Scientist: The target is the TGF-beta family profile domain-containing protein from Caenorhabditis, possibly just one domain of it. Its sequence is: MSLLTSASIERQKRQVLRTLNLDSRPPRLRQTPQIPYSLRSTTKEHDFNDGVLETMLVEPRSQSWSCVTPEAIVSDCFEYSLKSVNHQIISASFSIGSSSTNFSVIVYEVDDLFGEVRYVDRFEVKEYLENHRFDMSKMFQEWMKTRFQIKMIKIEILNSHSTDVLELHDYLSSPPHFEITVFQPNTVTQNDCDGCCLLPFYTNFTEIGWADWILSPPGFWSNHCAGSCDKFSDDTWNFLRSLKIPNIPEPGCAPNYFGSVDMVVALSSRDIRKTRVHGLRALSCSCA

The starting design, a 64-residue minibinder, is: MSEKDKKLLKLYEETRQLVVRLAAIAFESGDWEDIDKAKAAGRQLMRIYRLAVKKGLGEDLVNN

This is the structural model for those sequences.
């Protein structure tokens, strides 16, 4: 096992534990439990003979809940980086977590040059949920027609029981994100790569010592990015180096998009859950 | 100097400090997620810098 492969496995382990809000794997069980009938897949109804469905998670890249354009700073704003995707988009949803009840969420598109807003849609939130999903497939299809790489969204909260200025942080528990479902065709040969490449790699839960508590699947194709980025230059990294900011990385070959893995996990003999772990299956690679 | 200008300069310094922290985290971990977060913050800093220079505040940015 190469040093790079070992580092990837450790990252995958951390991602699984983080998703489950665990610091370490659960204690070993005397006997591996059976998967309860309620959690078993009863069909492979979503299997397409020539591919699979994947869910991509697109989170905002701003820590400050604001957007900066050449002309303005826009508050309560979230920036998303959308790259050209060769996959067919099946659906897209806009996901928010709520910290309050009975309010409206107004969504605006923000012009990435001037910071001007354009009304997009309005959604009603009635209850506390960690993940309200709103269908935005139609809007996403329009976005993909225009070769946008950057999309900026502003959020406004309306509460019919208040005329005061409303603070976004009082209503949203987290920055909103997109969940995008794509069709991923079955892999053809990967041996024609001349640089930064996606290479197959299978993570086997028995080999990493987790098969006693990861009841399903037995493993997954996590893949691996490898290759040369010697000729890559990045404007952001160059700018940061010009400011003498330390620890700026050298260009490297790294995953660009990730898919998820649905797992059945045994946290104890009496606590068996189905969970979706994002950030595990490398779907593409790029220099960065 | 206007209040908008003061807010912009404050945002610049706050974002610069965030980039320093995120880059240090990325350097230690080597994880792509940490590197991506540092780059996103760096991109934001670059945009703030350019906006400030356009508004004539370039000297104020270099005077820590």
């Amino acid at each position: 096992m190469s040093l790079l492969t070992s580092a990837s496995i450790e990252r995958q382990k951390r991602q699984v534990l983080r998703t489950l809000n665990l610091d370490s794997r659960p204690p070993r069980l005397r006997q591996t439990p059976q998967i309860p009938y309620s959690l078993r897949s009863t069909t492979k109804e979503h299997d397409f003979n020539d591919g699979v469905l994947e869910t991509m998670l697109v989170e905002p890249r701003s820590q400050s809940w604001s957007c900066v354009t050449p002309e303005a700073i826009v508050s309560d704003c979230f920036e998303y980086s959308l790259k050209s995707v060769n996959h067919q988009i099946i659906s897209a949803s806009f996901s928010i977590g709520s910290s309050s009840t009975n309010f409206s969420v107004i969504v605006y598109e923000v012009d990435d040059l001037f910071g001007e807003v354009r009304y997009v849609d309005r959604f009603e939130v009635k209850e506390y949920l960690e993940n309200h999903r709103f269908d935005m497939s139609k809007m996403f299809q329009e976005w993909m027609k225009t070769r946008f790489q950057i999309k900026m969204i502003k959020i406004e909260i309306l509460n019919s029981h208040s005329t005061d200025v409303l603070e976004l942080h009082d209503y949203l528990s987290s920055p909103p994100h997109f969940e995008i479902t794509v069709f991923q065709p079955n892999t053809v040969t990967q041996n024609d790569c001349d640089g930064c490449c996606l290479l197959p790699f299978y993570t086997n839960f028995t080999e990493i010592g987790w098969a006693d508590w990861i009841l399903s699947p037995p493993g997954f194709w996590s893949n691996h990015c490898a290759g040369s980025c010697d000729k890559f230059s990045d404007d952001t990294w160059n700018f940061l180096r010009s400011l003498k900011i330390p620890n700026i990385p050298e260009p490297g070959c790294a995953p660009n998009y990730f898919g998820s893995v649905d797992m059945v996990v045994a946290l104890s003999s009496r606590d068996i859950r189905k969970t979706r772990v994002h950030g595990l299956r490398a779907l593409s690679c790029s220099c960065a | 100097m206007s209040e908008k200008d003061k807010k912009l300069l404050k945002l610049y310094e706050e974002t610069r400090q965030l980039v320093v922290r995120l880059a240090a985290i990325a350097f230690e971990s080597g994880d792509w997620e940490d590197i991506d977060k540092a780059k996103a913050a760096g991109r934001q800093l670059m945009r703030i810098y350019r906006l400030a220079v356009k508004k004539g505040l370039g000297e104020d940015l270099v005077n820590n």

Where does it sit?

Colleague: Its two helices lie across a largely hydrophobic target patch around W237, F239 and L240, strands bearing V68 and I73, and charged residues such as R61 and D234. All structures and outcomes here come from computer prediction, not from experiment.

Scientist: What happens with the binder mutations E33→Y and A40→M?

Colleague: They are predicted to be neutral, so the starting design remains the running best. On the second helix, Y33 trades a salt bridge with target R18 for a hydrogen bond and packing against target R18 and R11. M40 touches target R61, as alanine does.

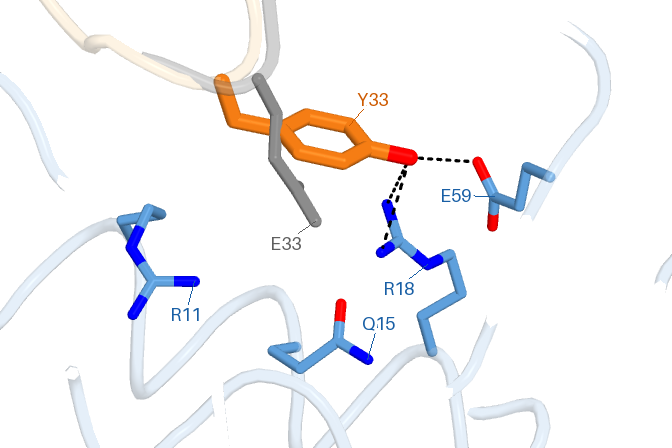
E33→Y near target R11 and R18, with the old side chain gray, the new one orange and target residues blue. Dashes in these pictures mark polar contacts in a single prediction; the discussion ignores those that don't recur across predictions.

Scientist: And A23→L with E33→D?

Colleague: That is a better predicted binder and becomes the running best. On the first helix, A23 reaches only target N247, whereas leucine also meets W237 and I248, plausibly filling hydrophobic space. The shorter acid at 33 pairs with target R11 instead of R18. Either mutation could be responsible.

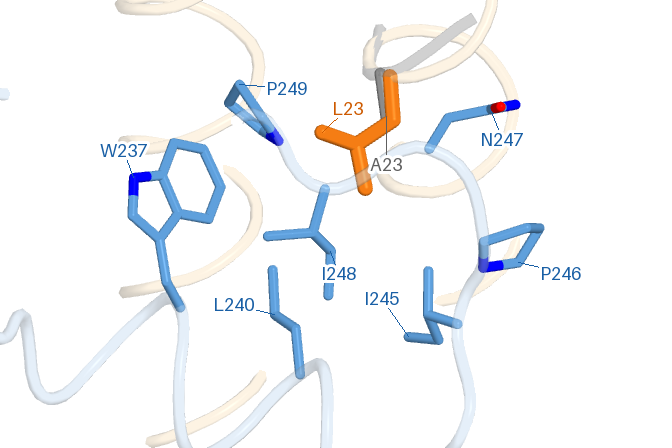
A23→L among target W237, N247 and I248.

Scientist: What about A38→R and A40→V?

Colleague: The pair is predicted to be strongly deleterious. On the second helix, A38 only grazes target W237, while arginine presses against it and hydrogen-bonds to the target's A288 backbone. V40 adds target S62 to its R61 contact. Binder L23 loses target W237, and binder V19 loses target L240 and I245, so the added bulk may disturb neighboring packing.

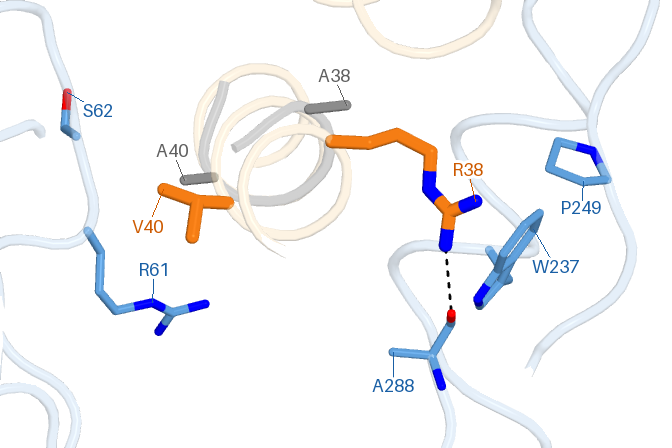
A38→R and A40→V near target W237, A288, R61 and S62.

Scientist: How do L23→V and W32→P fare?

Colleague: They make a poorer predicted binder. Valine keeps target N247 and I248 but falls short of W237. Proline, at the start of the second helix, touches target A254 and P255 where tryptophan covers G252 and A254. Binder I35 also loses target W237, suggesting that covering this ring matters.

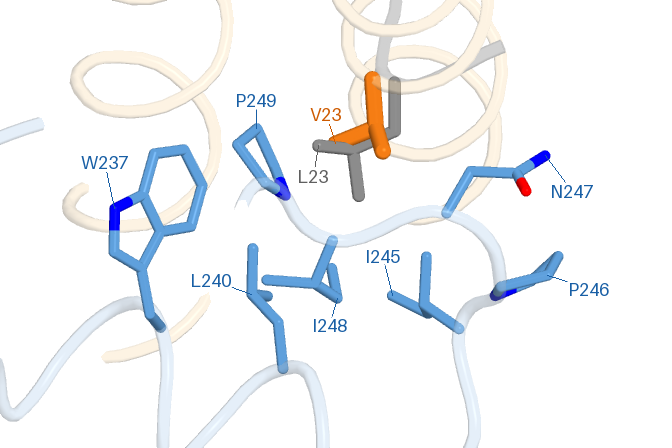
L23→V beside target W237, N247 and I248.

Scientist: What do R43→L and Q44→R do?

Colleague: They are predicted to be beneficial, and both carry forward. Midway along the second helix, L43 gives up target E79 and I150 to rest against R61. R44 retains glutamine's contacts with target V68 and the S66 backbone, adding a hydrogen bond to the S66 side chain and a salt bridge to E79. Those additions may outweigh the loss at 43.

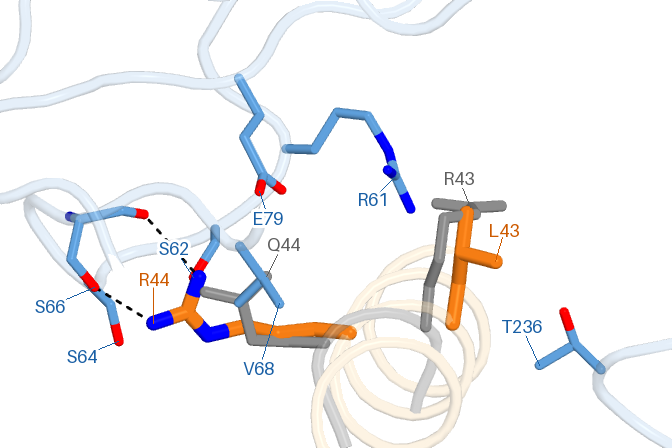
R43→L and Q44→R near target R61, S66, V68 and E79.

Scientist: And A38→L with G42→A?

Colleague: By the model, that candidate is far less likely to bind. The small originals hardly reach the target, whereas L38 contacts its W237 and P249, and A42 its L240. Yet binder L23 again loses target W237, and binder V19 loses target I245. Larger residues here may prop the first helix away.

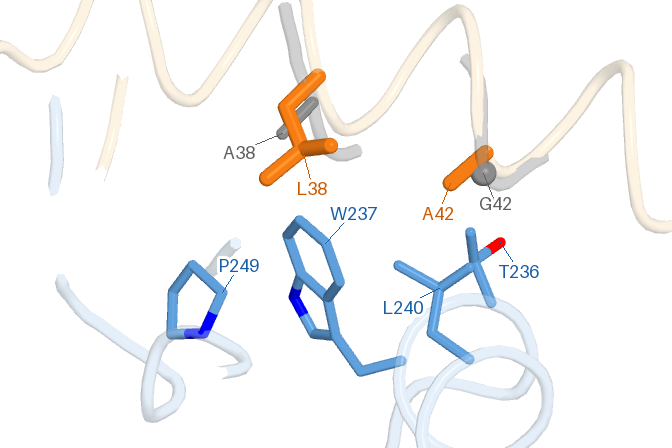
A38→L and G42→A facing target W237, L240 and P249.

Scientist: What about F27→Y and I48→M?

Colleague: The prediction is neutral, and neither is kept. Either aromatic ring at 27 lies against target N247, and either hydrophobic chain at 48 against target V68, so similar chemistry appears to do the same job.

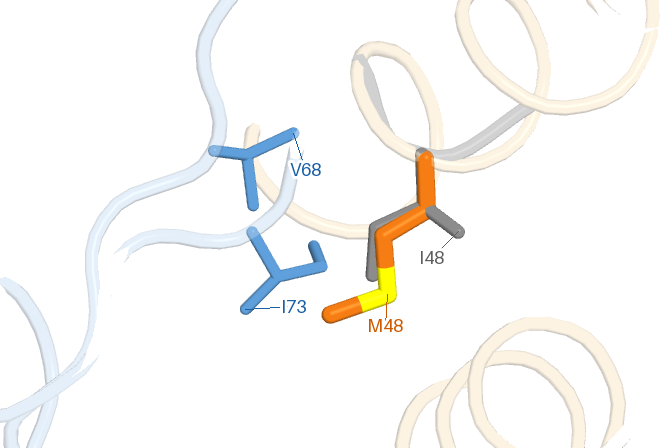
I48→M near target V68 and I73.

Scientist: How about L11→H with L43→R?

Colleague: This candidate is more likely to bind, by the model, and becomes the running best. On the first helix, histidine touches target I73 just as leucine does. The restored R43 leaves target R61 and regains its E79 salt bridge and I150 packing, while binder D33 switches from target R11 to R61. Better charge pairing may explain the gain, though histidine's share is unknown.

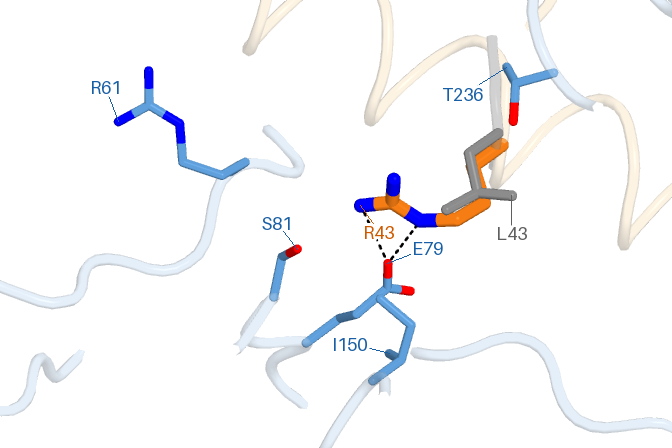
L43→R near target R61, E79 and I150.

Scientist: What follows from M46→Q and K54→A?

Colleague: A much poorer predicted binder. M46 nestles against target T236 and F239, while glutamine keeps F239 and hydrogen-bonds to D235 and T236. Late in the second helix, A54 loses lysine's salt bridge to target E71. The new bonds may not repay that loss and the cost of burying a polar group.

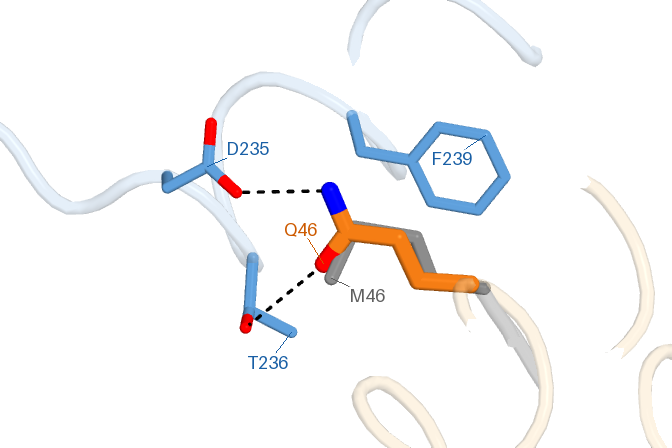
M46→Q beside target D235, T236 and F239.

Scientist: And R44→S with Y49→L?

Colleague: Together they are predicted to be strongly deleterious. Serine makes no lasting contact, forfeiting arginine's hydrogen bonds to target S66 and packing against V68. L49 still meets target F239, as tyrosine does. Lost reach at 44 is a plausible cause, but the missing aromatic ring could matter too.

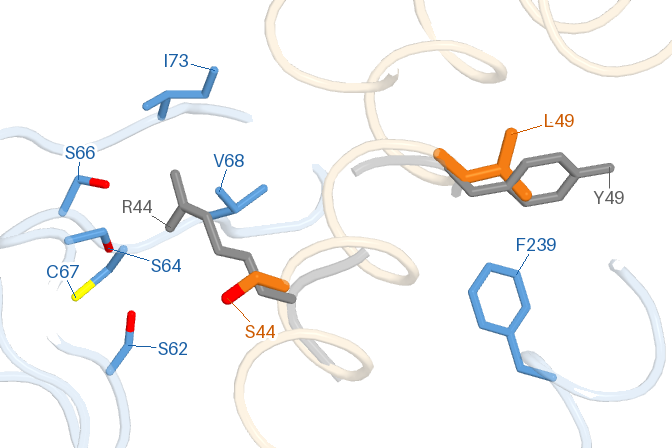
R44→S and Y49→L near target S66, V68 and F239.

Scientist: What about A38→L with K54→V?

Colleague: That candidate is far less likely to bind, by the model. It cannot be placed reliably on the target, so no new contacts explain the result. Crowding beside target W237 and removing the charge that pairs with target E71 are possible reasons.

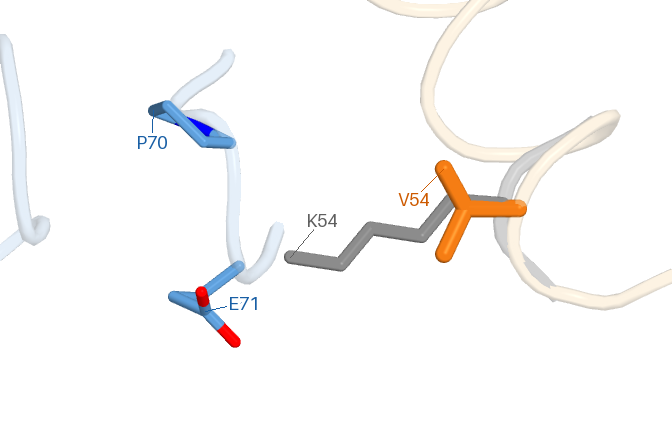
K54→V near target P70 and E71, with the variant laid onto the earlier design's pose.

Scientist: How do L18→N and L51→Q compare?

Colleague: They give a much poorer predicted binder. On the first helix, N18 loses leucine's contact with target Q63. Q51 touches target P70 instead of E71 and A72, and binder L8 comes off target I73. Polar amides may be poor substitutes for leucine's packing surface.

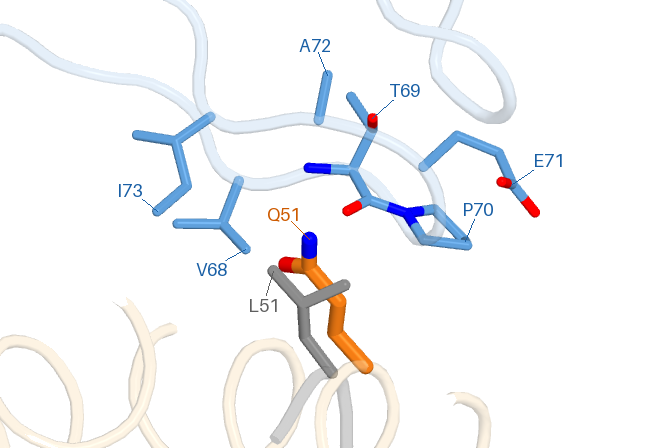
L51→Q beside target P70, E71 and A72.

Scientist: And K39→E with M46→I?

Colleague: The predicted effect is strongly deleterious. K39, on the second helix, forms a salt bridge with target D234, and glutamate puts a negative charge beside that acid instead. I46 retains methionine's contacts with target T236 and F239, so repulsion is the likelier explanation, although it is not isolated.

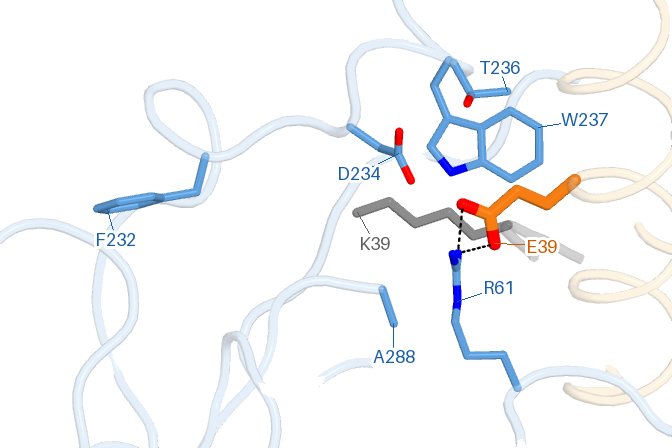
K39→E near target D234, T236 and W237.

Scientist: What about K39→F and R43→S?

Colleague: By the model, binding becomes far less likely. Phenylalanine adds packing against target F148 but cannot pair with the charge of D234, and serine loses target E79 and I150. The binder shifts, taking its L8 and H11 off target I73. The lost salt bridges may help hold it in register.

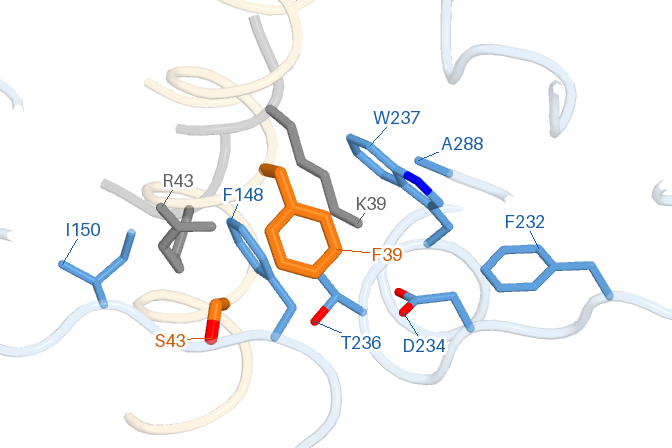
K39→F and R43→S near target F148, I150 and D234.

Scientist: And D33→E with R44→Q?

Colleague: That is a much poorer predicted binder. E33 leaves target R61 for R11. Q44 hydrogen-bonds to target S62, S64 and the S66 backbone, but loses V68 and the S66 side chain. Both mutations restore starting residues, which suggests that D33, R44 or both matter.

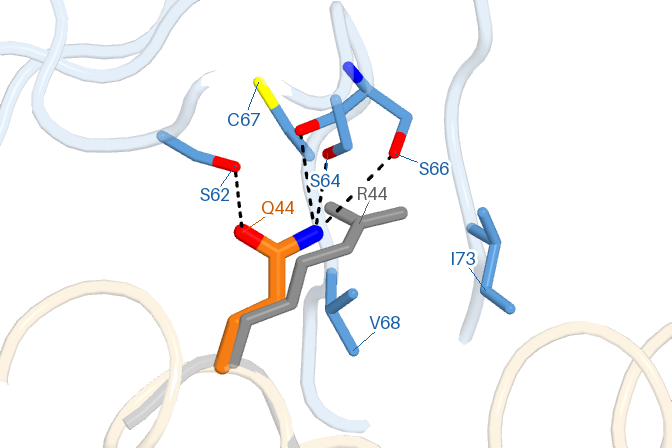
R44→Q among target S62, S64, S66 and V68.

Scientist: Which design is best overall?

Colleague: The one carrying L11→H, A23→L, E33→D and Q44→R, with R43 restored. It is a far better predicted binder than the start, with a confidently modelled interface. Its sequence is: MSEKDKKLLKHYEETRQLVVRLLAIAFESGDWDDIDKAKAAGRRLMRIYRLAVKKGLGEDLVNN

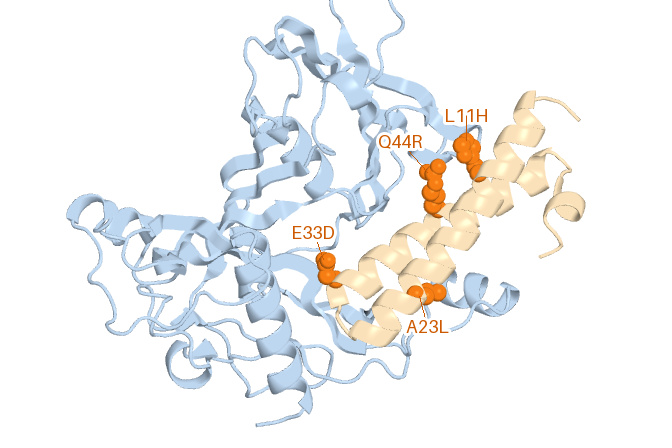
The final complex, with the target pale blue, the binder pale orange and side chains that differ from the start as orange spheres.

Scientist: So what does this target want from a binder?

Colleague: The mutations come in pairs, so individual preferences are inferred. The predictions favor hydrophobic cover from binder V19, L23 and I35 over target W237, L240 and the adjoining loop, with binder L45, M46 and Y49 against target F239. They favor matched charges: binder D33 with target R61, K39 with target D234, R43 with target E79, and K54 with target E71. Binder position 44 suits arginine, a long hydrogen-bond donor reaching target S66 and V68. Similar side chains seem tolerated at binder 27 and 48. The predictions argue against enlarging binder 38 and 42, shrinking 23 or 44, making 18, 46 or 51 polar, and removing the positive charge at 39 or 54.